Designing a nanobody against a gammaproteobacterial HNH nuclease domain

A histidine sits on a helix near the start of this target, offering a ring that can both pack and hydrogen bond. Glutamine, arginine, alanine and methionine surround it, and nearby strands and loops complete the site. The target is an HNH nuclease domain-containing protein from a Gammaproteobacteria bacterium, and the binder is a nanobody. Every structure and binding effect here is inferred by computation, not observed.

Target sequence: MMTPRQQRLHAMTQQTHDSNCWIWQGQVSNSGYGRVMETQPDRSTKMVSAQTASYHAFVGAVPDGHLVRQRCGQRLCINPDHLELLAV

Starting nanobody: QVQLVESGGGVVQAGGSLRLSCAASGSFSRILSMAWYRQAPGNVRRLVAAIFDGEPDPNYEDSVRGRFTISRDNAENTVSLQMNSLKPEDTAIYYCNVYYYPSPNSPPEKSWGQGTQVTVSS

Structure prediction before any mutation:
Amino acid sequence: MMTPRQQRLHAMTQQTHDSNCWIWQGQVSNSGYGRVMETQPDRSTKMVSAQTASYHAFVGAVPDGHLVRQRCGQRLCINPDHLELLAV
Amino acid sequence: QVQLVESGGGVVQAGGSLRLSCAASGSFSRILSMAWYRQAPGNVRRLVAAIFDGEPDPNYEDSVRGRFTISRDNAENTVSLQMNSLKPEDTAIYYCNVYYYPSPNSPPEKSWGQGTQVTVSS
Repeated sequence: MMTPRQQRLHAMTQQTHDSNCWIWQGQVSNSGYGRVMETQPDRSTKMVSAQTASYHAFVGAVPDGHLVRQRCGQRLCINPDHLELLAV
Repeated sequence: QVQLVESGGGVVQAGGSLRLSCAASGSFSRILSMAWYRQAPGNVRRLVAAIFDGEPDPNYEDSVRGRFTISRDNAENTVSLQMNSLKPEDTAIYYCNVYYYPSPNSPPEKSWGQGTQVTVSS
């Protein structure tokens, strides 16, 4: 059973049959990546990338000095199985 | 499975208003969200507004915030979109969407309406 945050993110995607990508259907940045408002622990809200929100909801925290990137090459994909951490 | 029936689209002058309505029927265990998406010519379908079960505030696309109001009647499983101060860039096919559990042990599914055309003339 998914958590409410996981359900919200999944609901806002279109799943592709061929590649199993979860294509984001919410807001999109000028660079072609998904954006979403995320509620922080202090109840404030912050605009974050949709792939970062998905990694956090399904996989775990993003360590300092890391970014979340799609290994599948699809900028709008947020399937946690298609996400990886990139040290910067 | 859930069927969606949309109504309320049409042609309106800029600055005008329209109200879209969508009723869900059929069998389901639990509706998780009801939403409106839109697709303008040459573009992909994008979220306009959504109500998620258990969340206090609806989700809105930035360009419609303050002009559109989504509401849900839980007893009738109906979602409505009040669209005020309409602009030509709001012209699109508007689709109703439901995200739901068909049964308690199934994965959640989506159903879509047929779409209703909204055209805003200047």

Numbering runs sequentially along each chain, without an antibody scheme. Edits always refer to the nanobody, whose CDR loops initially meet the helix while its framework lies against the target's loop from Gln25 to Val28. Each variant is built on and compared with the running best, and its edits carry forward only if it takes over.

K110L, in CDR3, is predicted to impair binding severely. The lysine packs on the target's Ala11 and hydrogen bonds to the backbone of Ala11 and Thr13. Leucine cannot donate a side-chain hydrogen bond, which probably explains why no reliable complex emerges.

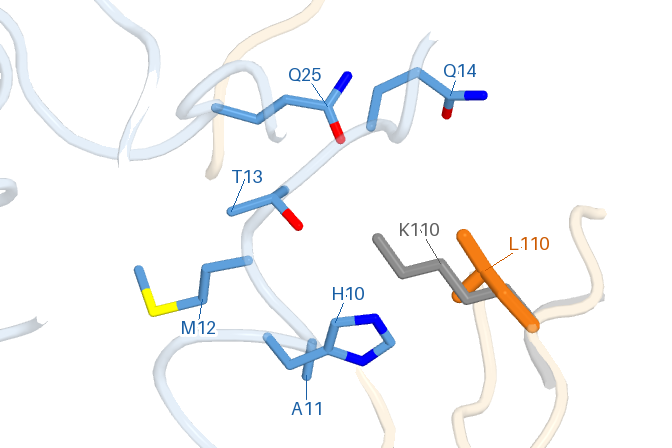
K110L overlaid on the earlier pose near target Ala11 and Thr13, with the old side chain gray, the new one orange and the target blue. These views use one predicted model apiece and draw its polar contacts as dashes; the text counts only contacts that most of the models share.

L32V in CDR1 with D57S in CDR2 is predicted to improve binding, and becomes the running best. Valine packs on the target's Gln7 as leucine does, and neither residue at 57 has a lasting contact. The contacts do not explain the gain.

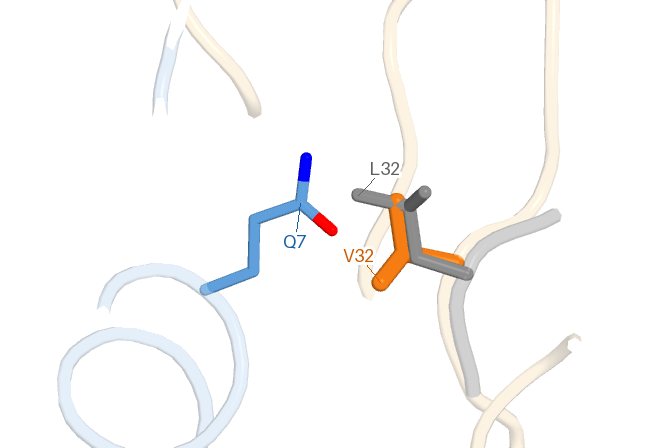
L32V beside target Gln7.

R30G in CDR1 with Y99D in CDR3 scores below the running best. Arg30 only grazes the target's Gln7, and glycine loses that touch. Tyr99 packs on the target's Gln7, His10 and Ala11 and hydrogen bonds to His10. Aspartate keeps that bond and Ala11 packing, and bonds to the Ala11 backbone, but gives up packing on Gln7 and His10. The missing ring may be the cost, though framework contacts also shift.

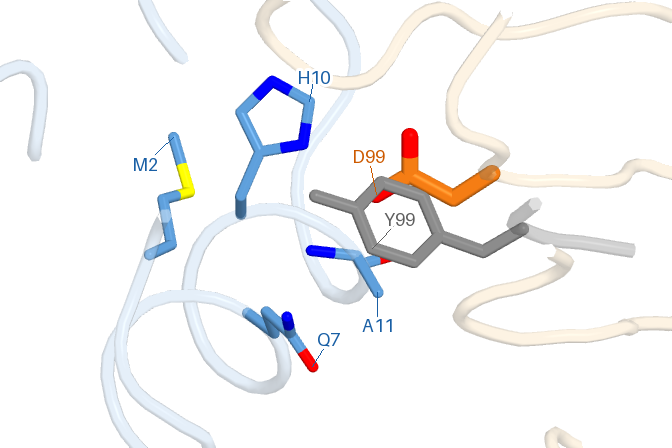
Y99D among target Gln7, His10 and Ala11.

R30F leaves predicted binding essentially unchanged and is not kept. Phenylalanine finds no stable contact, so arginine's brush with the target's Gln7 seems to matter little at this stage.

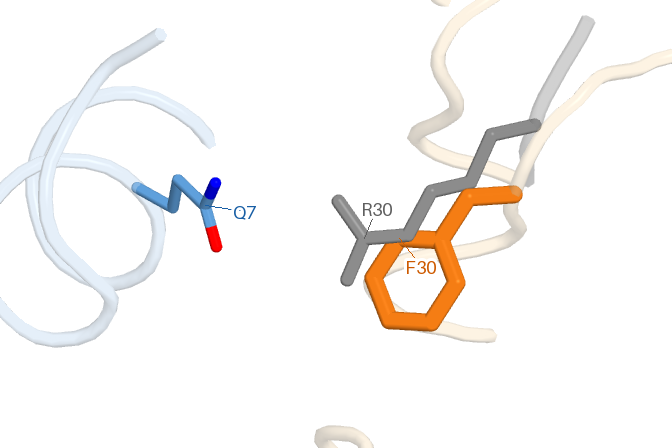
R30F near target Gln7.

With F52L, in CDR2, the modelled interface deteriorates sharply. Phenylalanine rests on the target's Arg8 and Ala11, while the leucine variant has no dependable pose. Greasiness alone appears insufficient, and a broad, flat ring may cover this helix better.

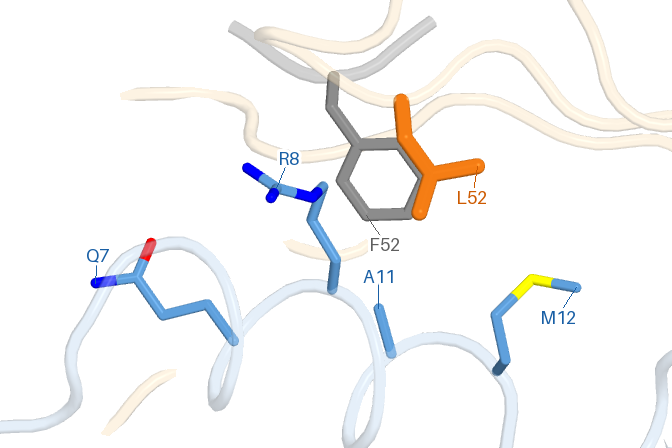
F52L by target Arg8, Ala11 and Met12.

N59F in CDR2 with Y101F in CDR3 is predicted to bind better and takes over. Asparagine hardly reaches the target's Arg8 and Met12, whereas Phe59 packs on Met12 and Gly26. Phe101 trades tyrosine's hydrogen bond to the target's Gln7 for packing. The framework gains contacts with target Gln14, while the binder's Val32 loses its packing on Gln7. Added nonpolar contact may help, but neither edit can claim the credit alone.

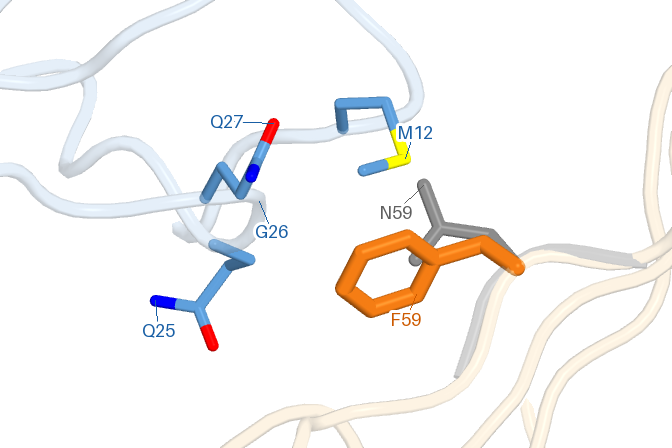
N59F near target Met12 and Gly26, with the old binder overlaid on the new pose.

F59Q scores above that design and becomes the running best. Glutamine leaves the target's Met12 and Gly26 to pack on Met37 and hydrogen bond to its backbone. The framework lets go of target Gln14, but the binder's Leu47 regains a backbone-to-backbone bond with Gln25 and Arg46 packs on Val28. A long, flexible amide plausibly suits the exposed backbone of a strand.

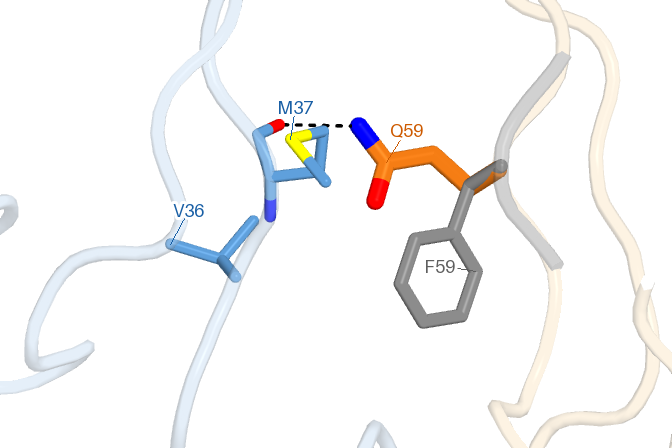
F59Q by target Val36 and Met37, with the old binder overlaid on the new pose.

Y99R is predicted to bind far worse. Tyrosine's fit against the target's Gln7, His10 and Ala11 gives way to no credible pose. Arginine can hydrogen bond, but its flexible, positive side chain is probably a poor stand-in for the ring.

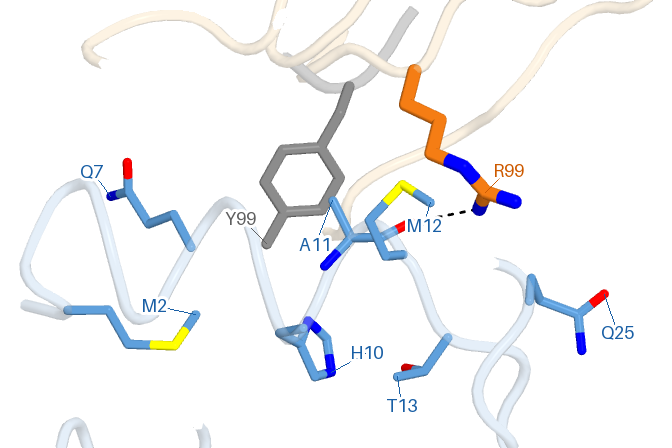
Y99R among target Gln7, His10 and Ala11.

E55R in CDR2 with K110A falls far below the running best, with no trustworthy complex. Glu55 packs on the target's Arg8 and forms a salt bridge with it, so arginine would set like charges together. Alanine also removes the amine that bonds to the target backbone. Either change could be enough.

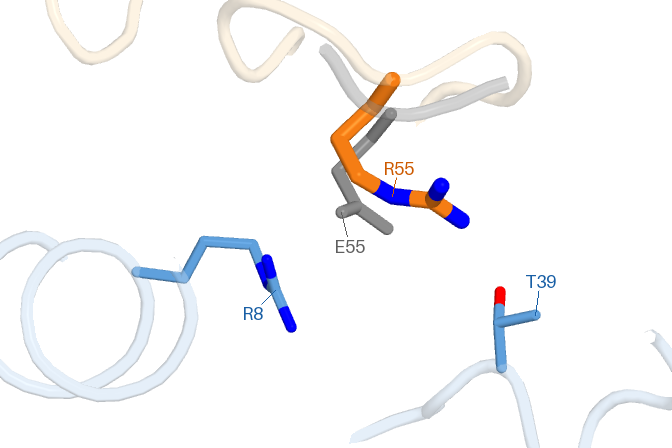
E55R near target Arg8 and Thr39, overlaid on the earlier pose.

Y99G is predicted to impair binding greatly, and the pose becomes uncertain. Glycine leaves no side chain for the target's Gln7, His10 and Ala11, and may also loosen CDR3.

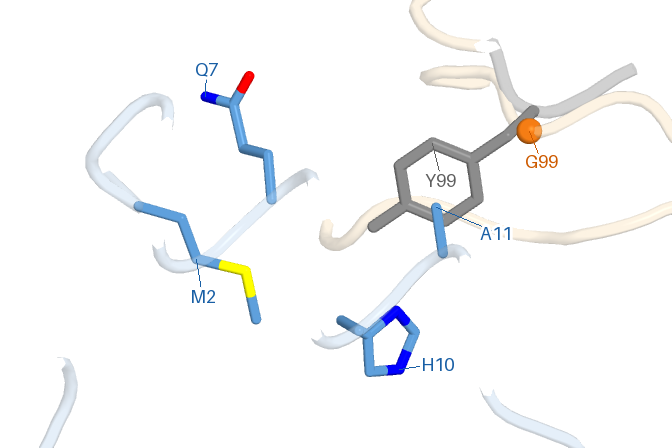
Y99G by target Gln7, His10 and Ala11.

Under R30S and S33R, both in CDR1, the modelled interface deteriorates badly, leaving no convincing pose. Arg30 now hydrogen bonds to the target's Gln7, a reach serine probably lacks. Ser33 just skims the target's Ala11, and arginine may crowd the helix there. The effects cannot be separated.

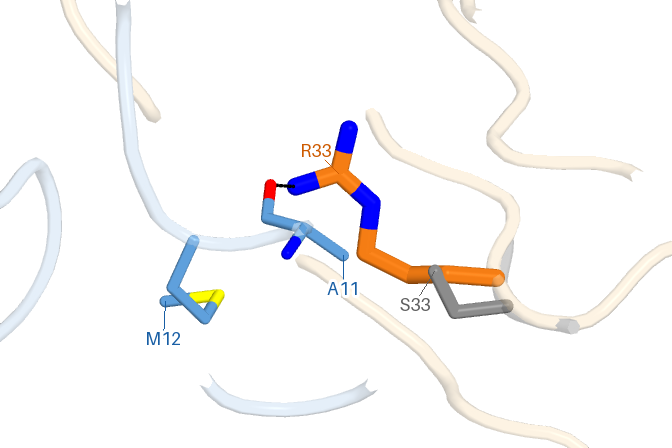
S33R beside target Ala11 and Met12.

F101W scores below the running best. Tryptophan keeps phenylalanine's packing on the target's Gln7 and adds a hydrogen bond to it, so the contacts do not account for the drop. An extra bond is no guarantee of a better design.

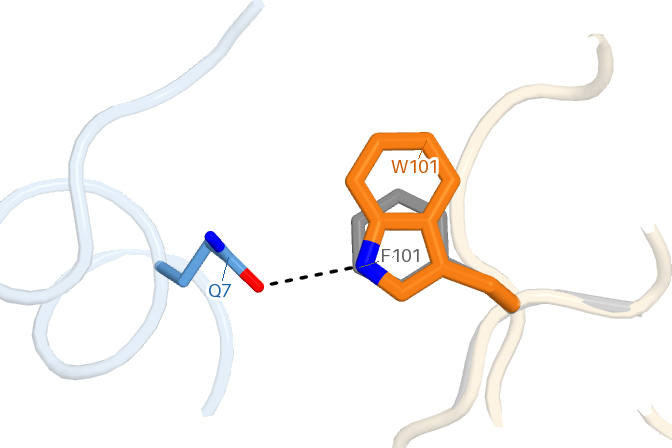
F101W beside target Gln7.

V32Y with Y99H is predicted to bind much worse, and no placement is reliable. Tyrosine adds bulk where valine only brushes the target's Gln7. Histidine keeps a ring at 99, but a smaller one that may not span the target's Gln7, His10 and Ala11. The blame could lie with either.

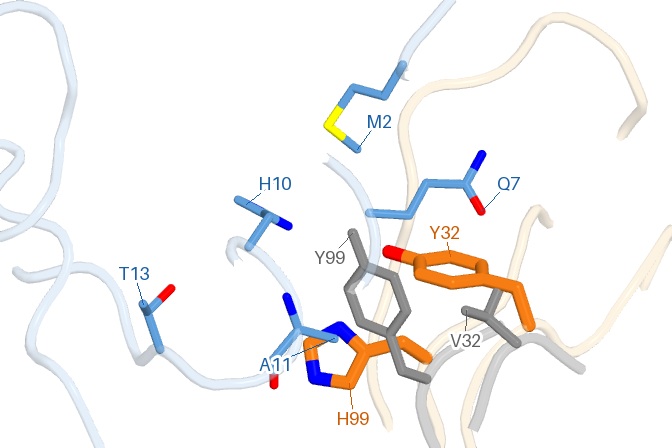
Y99H and V32Y with target Gln7, His10 and Ala11.

Q59L with K110M scores far below the running best. Both edits replace side chains that hydrogen bond to the target backbone with nonpolar ones. The nanobody moves to a different pose, where Met110 packs on target Gln74 and Leu59 grazes Arg69, Gln70, Arg71 and Gly73. Since phenylalanine is tolerated at 59, the lost lysine is the likelier cause.

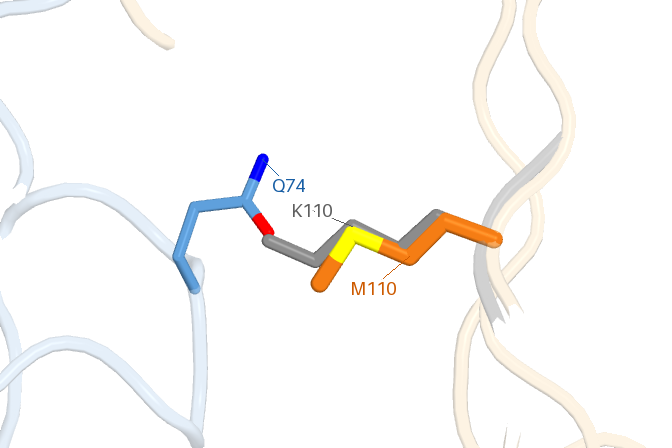
K110M by target Gln74, with the old binder overlaid on the new pose.

S33R with Y99Q is predicted to impair binding heavily, yielding no firm pose. Arginine again replaces a small residue near the target's Ala11, and glutamine offers His10 a polar partner but no ring. Crowding and lost packing are both plausible.

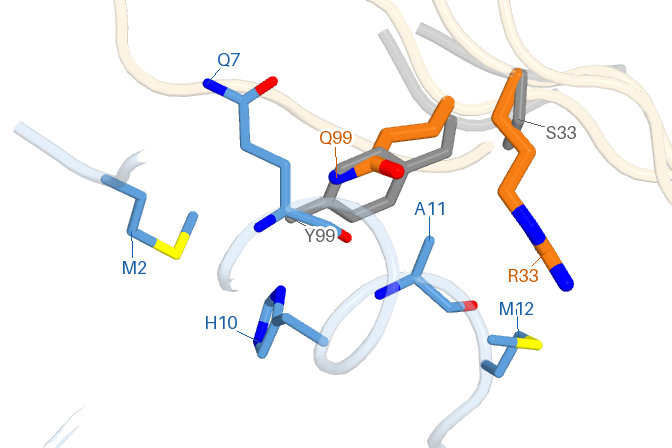
Y99Q and S33R near target His10 and Ala11, overlaid on the earlier pose.

Y99L is also predicted to bind far worse, with no settled complex. Leucine can pack but cannot hydrogen bond to the target's His10, suggesting that hydrophobic bulk alone does not replace tyrosine.

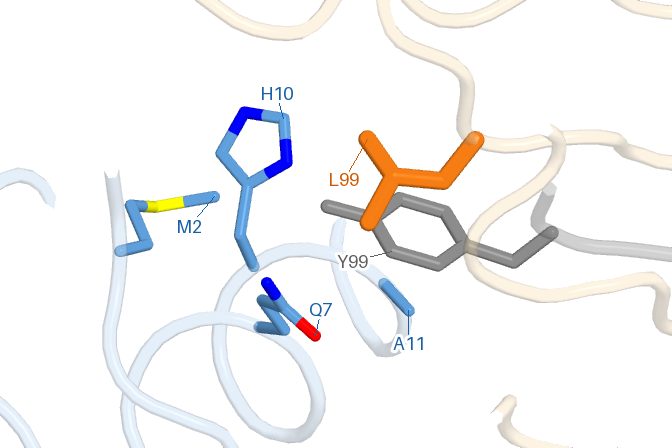
Y99L among target Gln7, His10 and Ala11.

With S33Q and Y99V, the modelled interface deteriorates steeply and the pose is again unresolved. Glutamine enlarges the side chain next to the target's Ala11, while valine has neither tyrosine's reach nor its hydroxyl. Both changes may contribute.

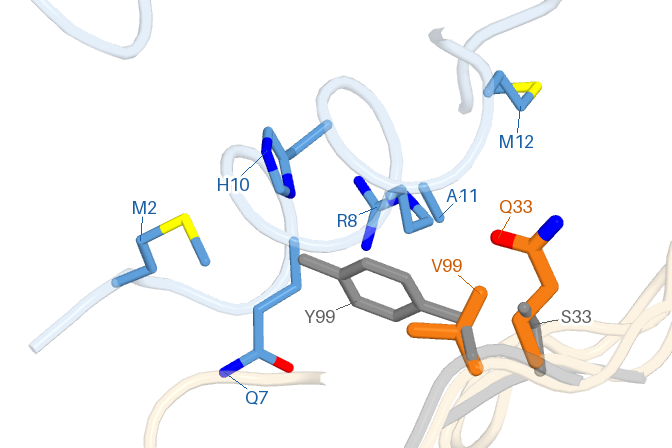
Y99V and S33Q near target Gln7, His10 and Ala11, overlaid on the earlier pose.

The overall best is the design produced by F59Q, carrying L32V, D57S, N59Q and Y101F relative to the start. It is predicted to bind far better than the starting nanobody, with a confidently modelled interface.

Final nanobody: QVQLVESGGGVVQAGGSLRLSCAASGSFSRIVSMAWYRQAPGNVRRLVAAIFDGEPSPQYEDSVRGRFTISRDNAENTVSLQMNSLKPEDTAIYYCNVYYFPSPNSPPEKSWGQGTQVTVSS

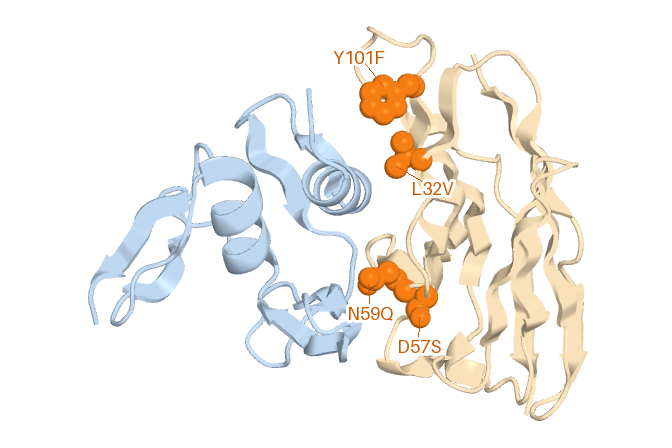
The final complex, with the target pale blue, the binder pale orange and side chains that differ from the start as orange spheres.

For this target, the predictions favor aromatic rings against the helix and polar side chains that reach exposed backbone. The binder's Tyr99 covers Gln7, His10 and Ala11 while bonding to His10, and its Phe52 covers Arg8, Ala11 and Met12. Lys110 supplies a long donor for the target backbone at Ala11 and Thr13, and Gln59 bonds to the backbone at Met37. Against the target's Gln7, phenylalanine at 101 is preferred to tryptophan.

The favored design also pairs the binder's Glu55 and Asp62 with the target's Arg8 and Arg35, and its Leu47 backbone with target Gln25, though none of these is tested alone. The predictions argue against replacing Tyr99, putting leucine at 52 or making 110 nonpolar. Larger residues at 32 or 33 and a positive charge at 55 also look risky, although that evidence comes only from combined edits.